# Nanobody variants against a head-tail adaptor protein

Target, head-tail adaptor protein: MNLVFLDPGKLTARLELEMRTEMPDGQGGALESWAVLRSLWAAIEPVSEAFHERASAEGVTITHRVWLTWRSDIAAGMRFRKGRRILGIRTAMDPDETRRFIVCRCEEESL

Starting nanobody, numbered sequentially along the chain: QVQLQESGGGLVQAGGSLRLSCAASGFTFSPPIMGWYRQAPGKEREFVAAILIDGRTSYADSVKGRFTISRDNAKNTVYLQMNSLKPEDTAVYYCAAVSVRRVYRSDYWGQGTQVTVSS

The predicted pose of the binder on its target:
């Protein structure tokens, strides 16, 4: 009844899944960089203005949903990269609990 | 399987130069951060220099202007050009890389190369 359908043929964007890493900078702070975990096929879906308003009320701005085939190794705090585009992952969830897909609600870095 | 192999250490007179190399193998993706640490006898290991995969660098204050770090991402090799060497630069120099394994941060270290600067 609440099944979600996504045509696998719509997974046409190639994204790199990245995780934050850091090293001490010798001055009491840290150098931050992002390690590539893997490359993935995904569908990138812009989010409507009405959805932005609800997310903003919770202090989070969601700009895109990113759909992939199901996997267990994606978590909030990671990010997707497509060239110079960065999509920060805010949530990652199985939309219908069938382990067929995972949807990541993302905030694209402005500018 | 992952290995960091240093080379280029040795004995040099004060004011001299050395170039250290560190070849990294066994990484699926180039490490986002590579760098150098050093440890003198009786002291704790200290940061020397780091270079990010995008080319940004950082140096300890004690080596700024004298040391230059660089990397060749195609060879997964990092270099440390050490100029105007002082006796206080004497230490074992360790190559380091930060990456991830699956979803966990992993730090990798070489075996170290001795640098000795005589007065």
């Amino acid at each position: 009844m609440n099944l979600v359908f996504l045509d696998p043929g719509k997974l046409t964007a190639r994204l790199e899944l990245e995780m934050r890493t850091e090293m001490p900078d010798g001055q009491g702070g840290a150098l931050e960089s992002w390690a590539v975990l893997r490359s993935l096929w995904a569908a990138i879906e812009p989010v409507s203005e009405a959805f932005h308003e609800r997310a903003s009320a919770e202090g989070v701005t969601i700009t895109h949903r990113v759909w992939l085939t199901w996997r267990s190794d994606i978590a909030a705090g990671m990010r997707f990269r497509k060239g110079r585009r960065i999509l920060g992952i805010r949530t990652a969830m199985d939309p219908d609990e069938t382990r067929r897909f995972i949807v990541c609600r993302c905030e694209e870095e402005s500018l | 399987q992952v290995q960091l192999q240093e080379s280029g250490g040795g004995l040099v007179q004060a004011g001299g130069s050395l170039r250290l190399s560190c070849a990294a193998s066994g990484f699926t993706f180039s490490p986002p951060i590579m760098g150098w640490y050093r440890q003198a006898p009786g002291k704790e290991r200290e940061f020397v220099a780091a270079i990010l995969i995008d080319g940004r660098t950082s140096y300890a204050d004690s080596v700024k202007g004298r040391f230059t770090i660089s990397r060749d991402n195609a060879k997964n090799t990092v270099y440390l050009q050490m100029n105007s060497l002082k006796p206080e630069d004497t230490a074992v120099y360790y190559c380091a890389a930060v990456s991830v394994r699956r979803v966990y941060r992993s730090d990798y270290w070489g075996q170290g190369t001795q640098v000795t600067v005589s007065s």

All structures and effects on binding below are a prediction model's best guesses, and none was measured.

Variant 1. The substitution Val103→Gly removed a CDR3 side chain that had rested against target Met78. Due to this change, the predicted interaction was undermined. The model could not place the nanobody with confidence, possibly because glycine made the loop too flexible. The starting sequence remained the working design.

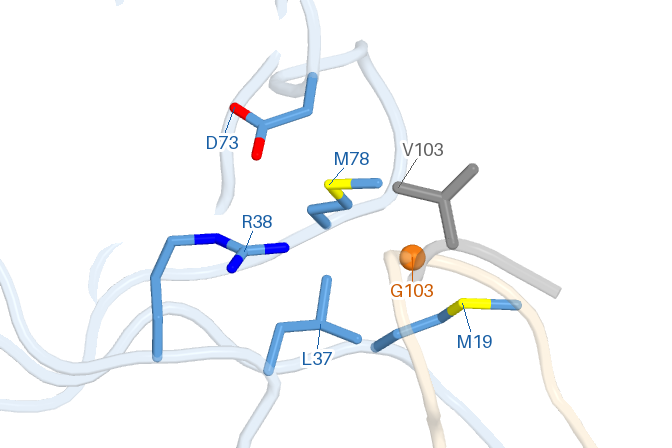
Val103→Gly laid onto the earlier pose, with the old side chain gray, the new residue orange, and target Met19, Leu37, Arg38, Asp73 and Met78 blue. Dashes in these pictures mark polar contacts in a single prediction; some don't hold up in repeat predictions, and the text doesn't count them.

Variant 2. Leu52→Lys in CDR2 was paired with Val103→Met. The leucine had touched target Leu31 and Ser33, and the valine target Met78. When both were introduced into the working design, predicted binding improved. Lys52 kept the leucine's partners, lay against target Glu32 and hydrogen-bonded to its backbone, while Met103 reached target Asp73 as well as Met78. The longer side chains may have outweighed small losses elsewhere, including Pro32's backbone hydrogen bond to target Ser33, but neither could be credited alone. Both were carried forward.

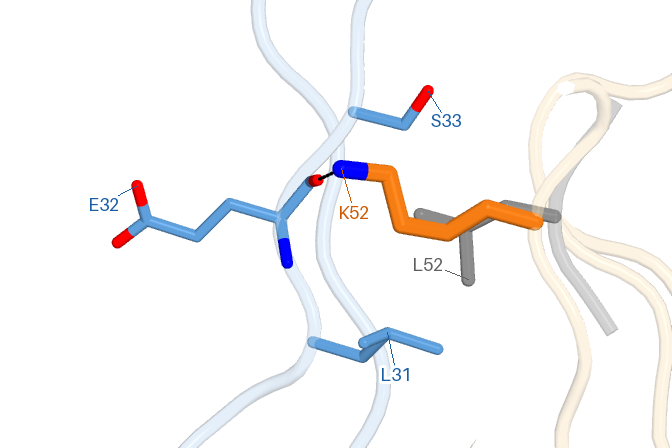
Leu52→Lys beside target Leu31, Glu32 and Ser33.

Variant 3. Val98→Phe and Tyr104→Phe both altered CDR3. Val98 had sat against target Thr21 and Met23, whereas Tyr104 had only grazed target Met19. Relative to the working design, the pair made the modelled interaction far weaker, and no reliable pose emerged. Either the added ring or the lost hydroxyl could have been responsible.

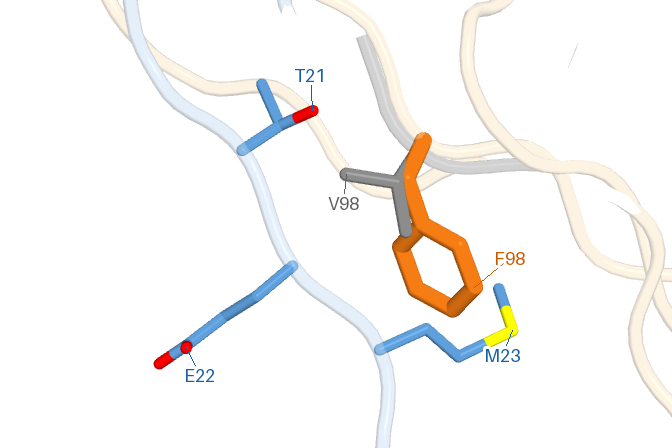
Val98→Phe laid onto the earlier pose, with target Thr21, Glu22 and Met23.

Variant 4. Met34→Ile changed a CDR1 residue that had just brushed target Met23. This variant's predicted engagement with the target remained steady. Ile34 was equally peripheral, which probably explained the tolerance. Elsewhere, framework Tyr37 gained a hydrogen bond to the backbone of target Pro24, and Lys52 lost its packing against target Glu32. The substitution was not kept.

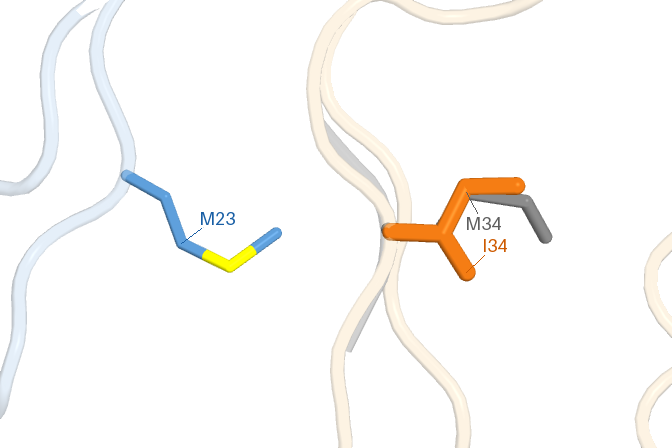
Met34→Ile next to target Met23.

Variant 5. Ile33→Tyr came with Arg105→Lys. Ile33, in CDR1, had nestled among target Glu22, Met23, Leu31, Glu32 and Ser33, and Arg105, in CDR3, had hydrogen-bonded to the backbone of target Glu22. From what the model said, the pair likely diminished binding greatly. No dependable complex was found. Crowding by the tyrosine was plausible, although the two effects were not separated.

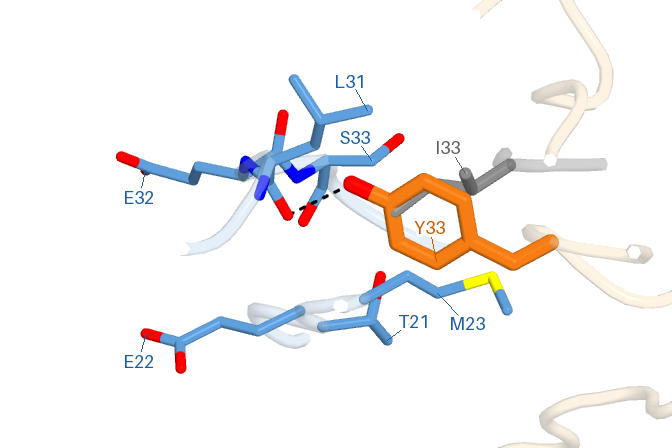
Ile33→Tyr among target Thr21 to Met23 and Leu31 to Ser33.

Variant 6. Looked at Gly35→Met, at a CDR1 position in marginal contact with target Met23. The predicted call was sharply reduced binding, with no settled pose. The glycine probably occupied a spot with little room for a long side chain, either within the nanobody or against the target.

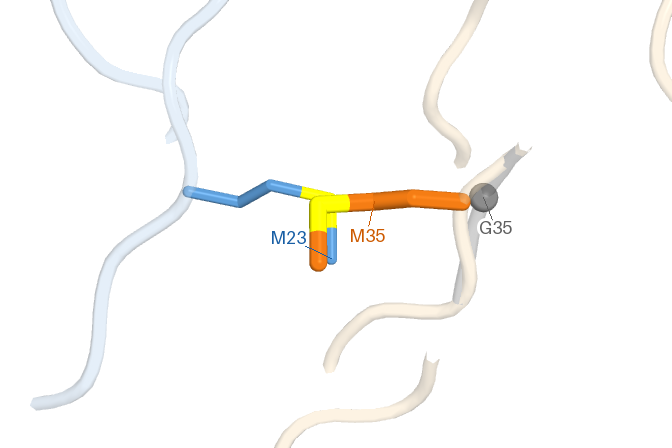
Gly35→Met overlaid on the earlier pose near target Met23.

Variant 7. Pro32→Trp in CDR1 was combined with Ala96→Met in CDR3. The proline had fitted against target Thr21, Trp34 and Ala35, and the alanine had scarcely reached target Met23. Due to these substitutions, the computed interaction was severely undermined, and the nanobody's placement became uncertain. Both added bulk, so either might have disrupted a close fit.

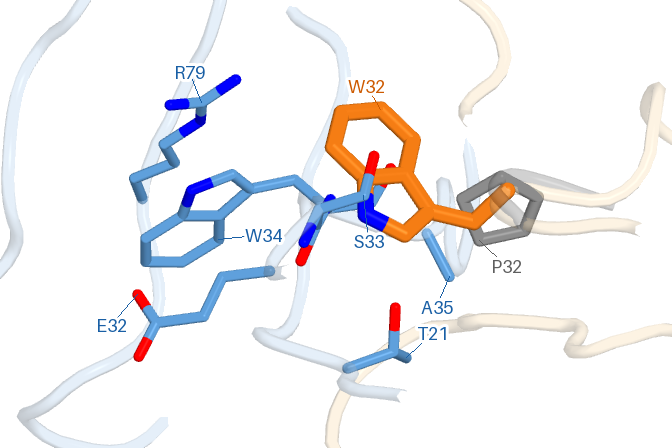
Pro32→Trp overlaid on the earlier pose, with target residues including Thr21, Trp34 and Ala35.

Variant 8. Lys52→Ala cut back the side chain that had lain along target Leu31, Glu32 and Ser33 and bonded to the backbone there. When it entered the working design, predicted binding improved. Ala52 touched only target Leu31, but Pro32 regained its backbone hydrogen bond to target Ser33, and Arg56 bonded to the backbone of target Glu32. A small residue may have let the neighbouring loops settle against this strand. Ala52 was carried forward with Met103.

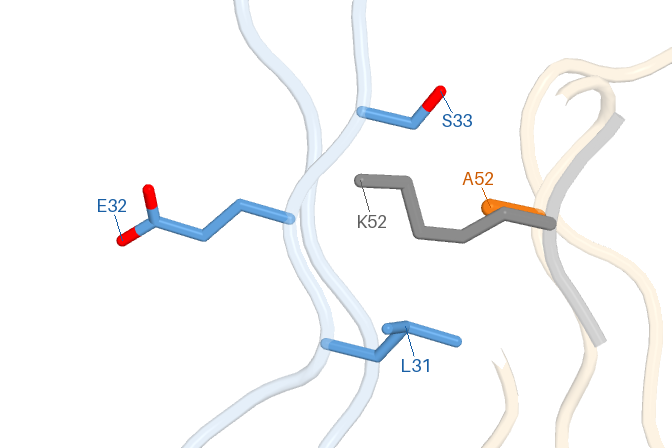
Lys52→Ala facing target Leu31, Glu32 and Ser33.

Variant 9. Ile33→Ser put a small polar residue where isoleucine had bridged target Glu22 and Met23 on one strand and Leu31 to Ser33 on another. Relative to the working design, it made the predicted interaction far weaker. The model offered no trustworthy pose, probably because serine could not replace the hydrophobic packing across the strands.

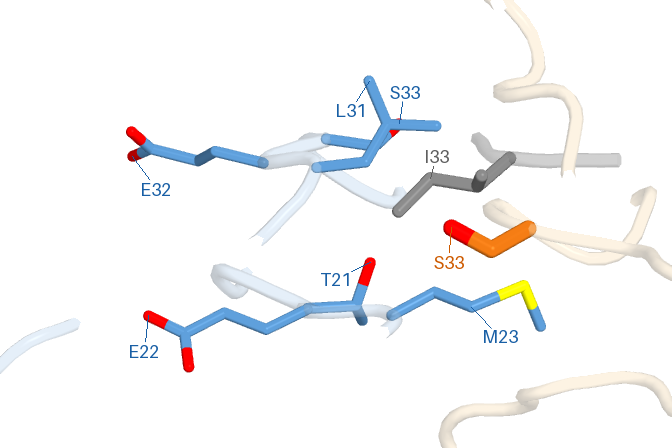
The nanobody's Ile33→Ser with target Thr21 to Met23 and Leu31 to Ser33.

Variant 10. Arg105→Ser replaced an arginine that by now only skimmed target Met19 and Glu22. The variant's modelled engagement stayed about level. Ser105 lightly touched target Met19 and Thr21, suggesting that neither length nor positive charge mattered much here. The working design kept Arg105.

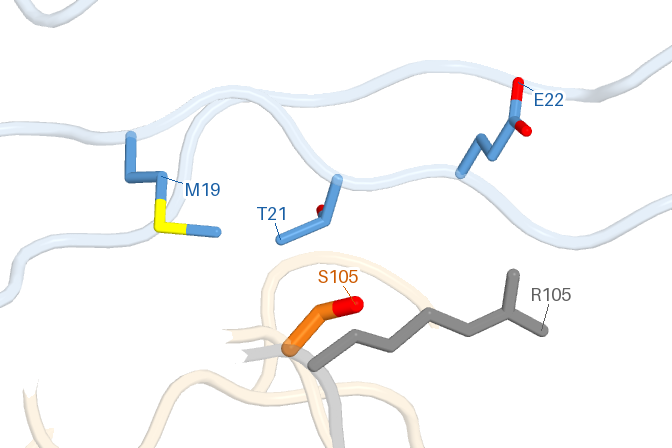
Arg105→Ser near target Met19, Thr21 and Glu22.

Variant 11. Pro32→Tyr was tried with Ser58→Ile. Pro32 had contacted target Thr21, Trp34 and Ala35 and made a backbone hydrogen bond to target Ser33, while Ser58, in CDR2, had hardly met target Asp25. According to the model, the pair likely diminished binding by a wide margin, leaving no credible pose. This was the second failure involving an aromatic residue at position 32, which hinted at a need for compact proline, though neither variant isolated it.

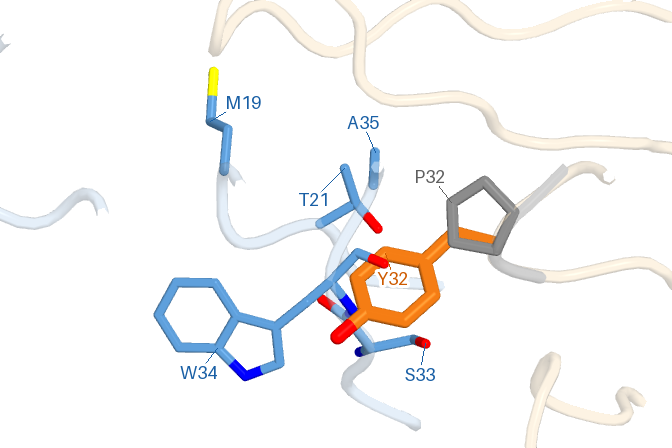
Pro32→Tyr placed on the earlier pose, with target Met19, Thr21 and Ser33 to Ala35.

Variant 12. Looked at Val98→Tyr, where the valine had leaned on target Thr21 and Met23. The predicted call was essentially unchanged binding. Tyr98 lay along target Glu22, Met23 and Pro24, and Ser99 gained a backbone hydrogen bond to target Thr21 while Pro32 lost its own to target Ser33. These changes may have cancelled out. Since a ring fitted here, bulk alone seemed a poor explanation for variant 3, although the background differed. Val98 stayed.

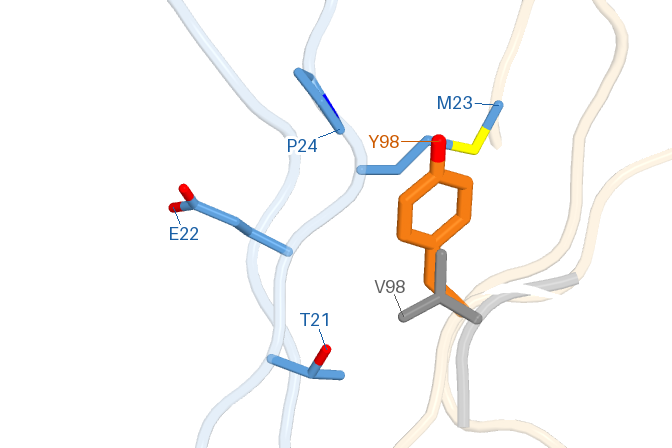
Val98→Tyr alongside target Thr21 to Pro24.

Variant 13. Ile33→Arg brought a long, charged side chain into the isoleucine's place among target Glu22, Met23 and Leu31 to Ser33. Due to this substitution, the predicted interaction was badly undermined, and no convincing arrangement remained. Despite the nearby glutamates, the site appeared to prefer a compact hydrophobic group, presumably to cover target Met23 and Leu31.

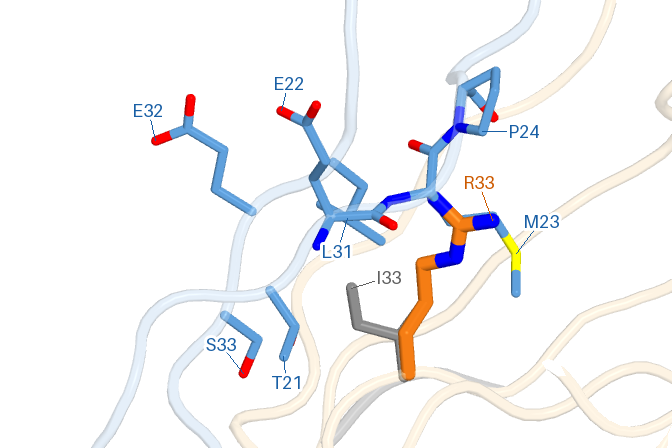
Ile33→Arg placed on the earlier pose, with target Thr21 to Pro24 and Leu31 to Ser33.

Variant 14. Val98→Arg again replaced the valine adjoining target Thr21 and Met23. When it was introduced into the working design, computed binding held steady. Arg98 ran along target Glu22 and Met23 and hydrogen-bonded to the former's backbone, and framework Phe47 also reached target Met23. The position seemed open enough for quite different side chains to maintain the methionine contact. The substitution was not adopted.

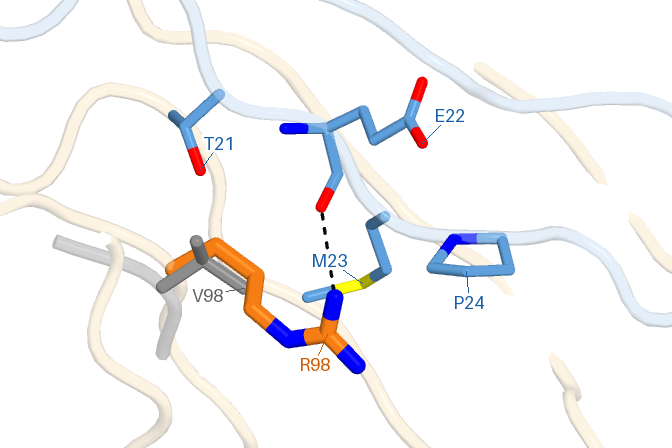
Val98→Arg beside target Thr21 to Pro24.

Variant 15. Ile33→Tyr was made alone, at the isoleucine that had spanned target Glu22, Met23 and Leu31 to Ser33. Relative to the working design, it made the modelled interaction weaker. The pose shifted, with Tyr33 contacting target Glu22 to Pro24 and bonding to the Glu22 backbone but leaving the other strand. Pro32 lost its hold on target Thr21 and Ser33, and Phe47 left target Asp25. The ring apparently fitted only by displacing the nanobody, at a cost the new contacts did not repay.

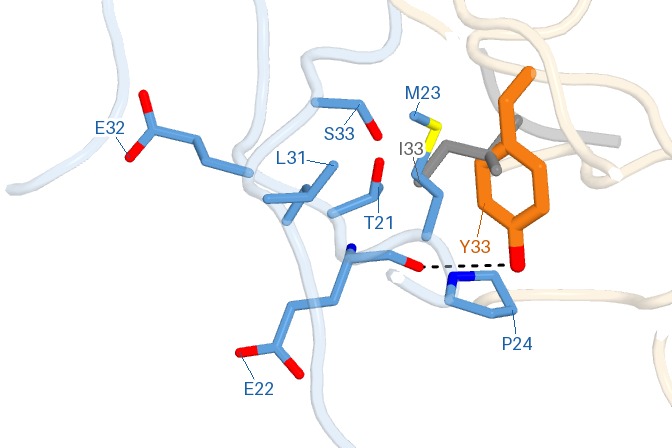
Ile33→Tyr with target Thr21 to Pro24 and Leu31 to Ser33.

Variant 16. Met103→Ser shortened the side chain that had reached target Asp73 and Met78. This variant's engagement was predicted to remain steady, even though Ser103 only grazed target Met19 and Asp73. Packing here therefore looked dispensable, which favored loop flexibility as the explanation for the earlier glycine result. Met103 was retained.

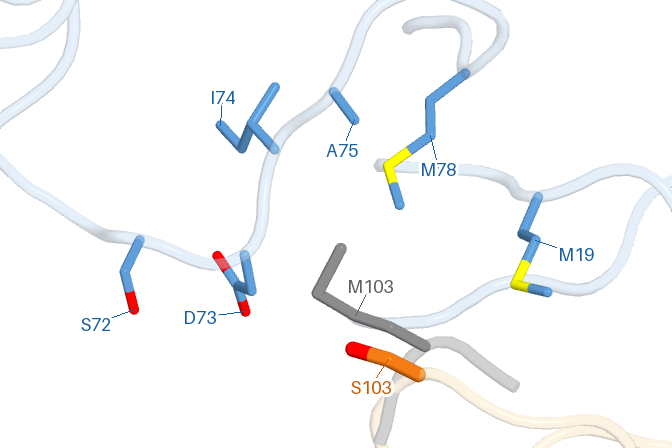
Met103→Ser near target Met19, Ser72 to Ala75 and Met78.

Variant 17. Ala52→Val was combined with Ser99→Lys. The alanine had touched target Leu31, and the CDR3 serine had made slight contact with target Thr21. From what the model said, the pair likely diminished binding severely. With no reliable pose, contacts could not explain the loss. Position 52 had already accommodated leucine and lysine, so valine's branching near the backbone or the new Lys99 seemed likelier causes than size at 52.

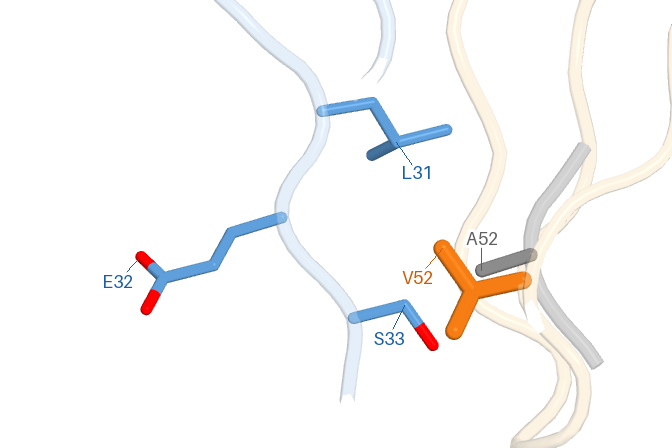
Ala52→Val opposite target Leu31, Glu32 and Ser33.

Variant 18. Looked at Ala50→Ile with Arg56→His, both in CDR2. Ala50 had brushed target Met23 and Leu31, and Arg56 had hydrogen-bonded to the backbone of target Glu32. The predicted call was reduced binding. Ile50 pressed against target Met23, Asp25 and Leu31, while His56 lacked the hydrogen bond. Pro32, Ile33 and Val98 lost contact with target Trp34, Glu32 and Thr21, respectively. Added bulk at 50 may have unseated these central residues, though it was not tested alone.

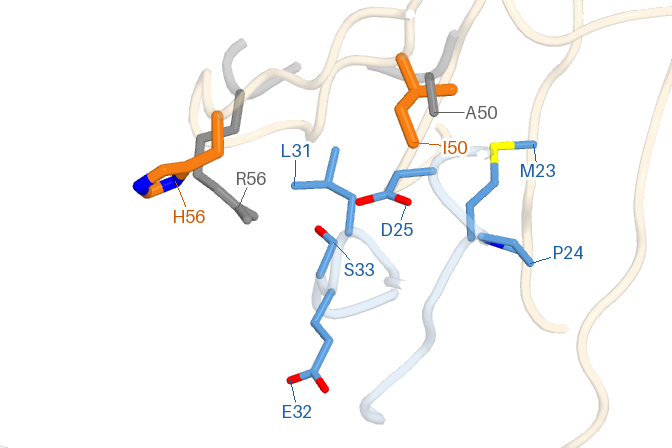
Ala50→Ile and Arg56→His with target Met23 to Asp25 and Leu31 to Ser33.

Variant 19. Arg56→Gly removed the side chain that had bonded to the backbone of target Glu32. Due to this substitution, the predicted interaction was reinforced. Gly56 hardly reached target Leu31, but Val100 gained contact with target Thr21, and Arg105 with target Pro24. A smaller, more flexible CDR2 may have let CDR3 sit closer. The arginine's hydrogen bond appeared unnecessary, making its loss an unlikely explanation for variant 18. Gly56 was kept.

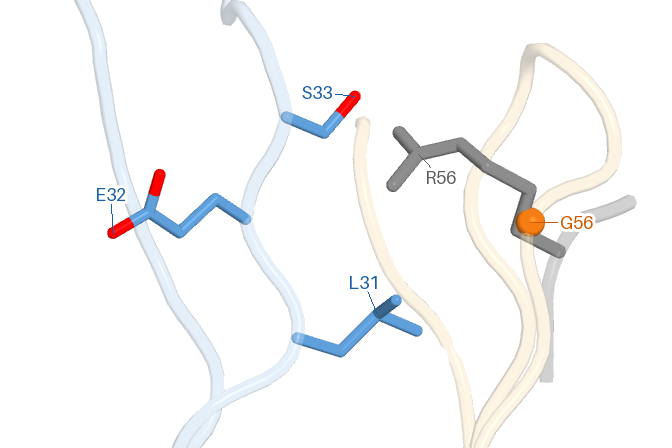
Arg56→Gly near target Leu31, Glu32 and Ser33.

Variant 19 was the best design overall. It carried Leu52→Ala, Arg56→Gly and Val103→Met and was predicted to bind far better than the start, with moderate confidence in the modelled interface.

Final nanobody: QVQLQESGGGLVQAGGSLRLSCAASGFTFSPPIMGWYRQAPGKEREFVAAIAIDGGTSYADSVKGRFTISRDNAKNTVYLQMNSLKPEDTAVYYCAAVSVRRMYRSDYWGQGTQVTVSS

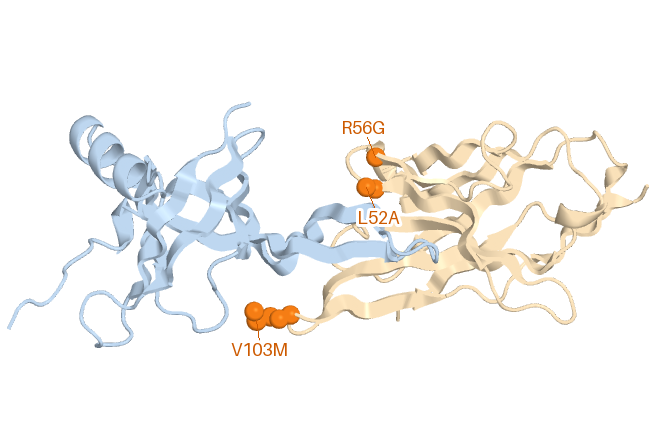
The whole final complex, with the target pale blue, the nanobody pale orange and the side chains that differ from the start as orange spheres.

The predictions favored a binder that laid compact, mostly hydrophobic side chains across the target strands bearing Thr21 to Pro24 and Leu31 to Arg38. Nanobody Ile33 was the clearest requirement, bridging both strands and outperforming serine, arginine and tyrosine. Beside it, Pro32 fitted against target Thr21, Trp34 and Ala35. Nanobody Phe29, Tyr37, Phe47 and Val100 extended the interface but were never varied.

In CDR2, the model preferred small residues, alanine at 52 and glycine at 56, over long basic ones that hydrogen-bonded to the target. CDR3 was more permissive. Position 98 accepted valine, tyrosine or arginine, each touching target Met23, and serine could stand in for Met103 or Arg105.

The predictions argued against replacing Ile33, putting a long side chain at 35 or placing glycine at 103. Aromatic residues at 32 and extra bulk at 50 or 96 were also suspect, as were Val52, Lys99, Phe98 and Phe104, though only on the evidence of paired substitutions. Overall, the model favored preserving the close fit of CDR1 over adding contacts around it.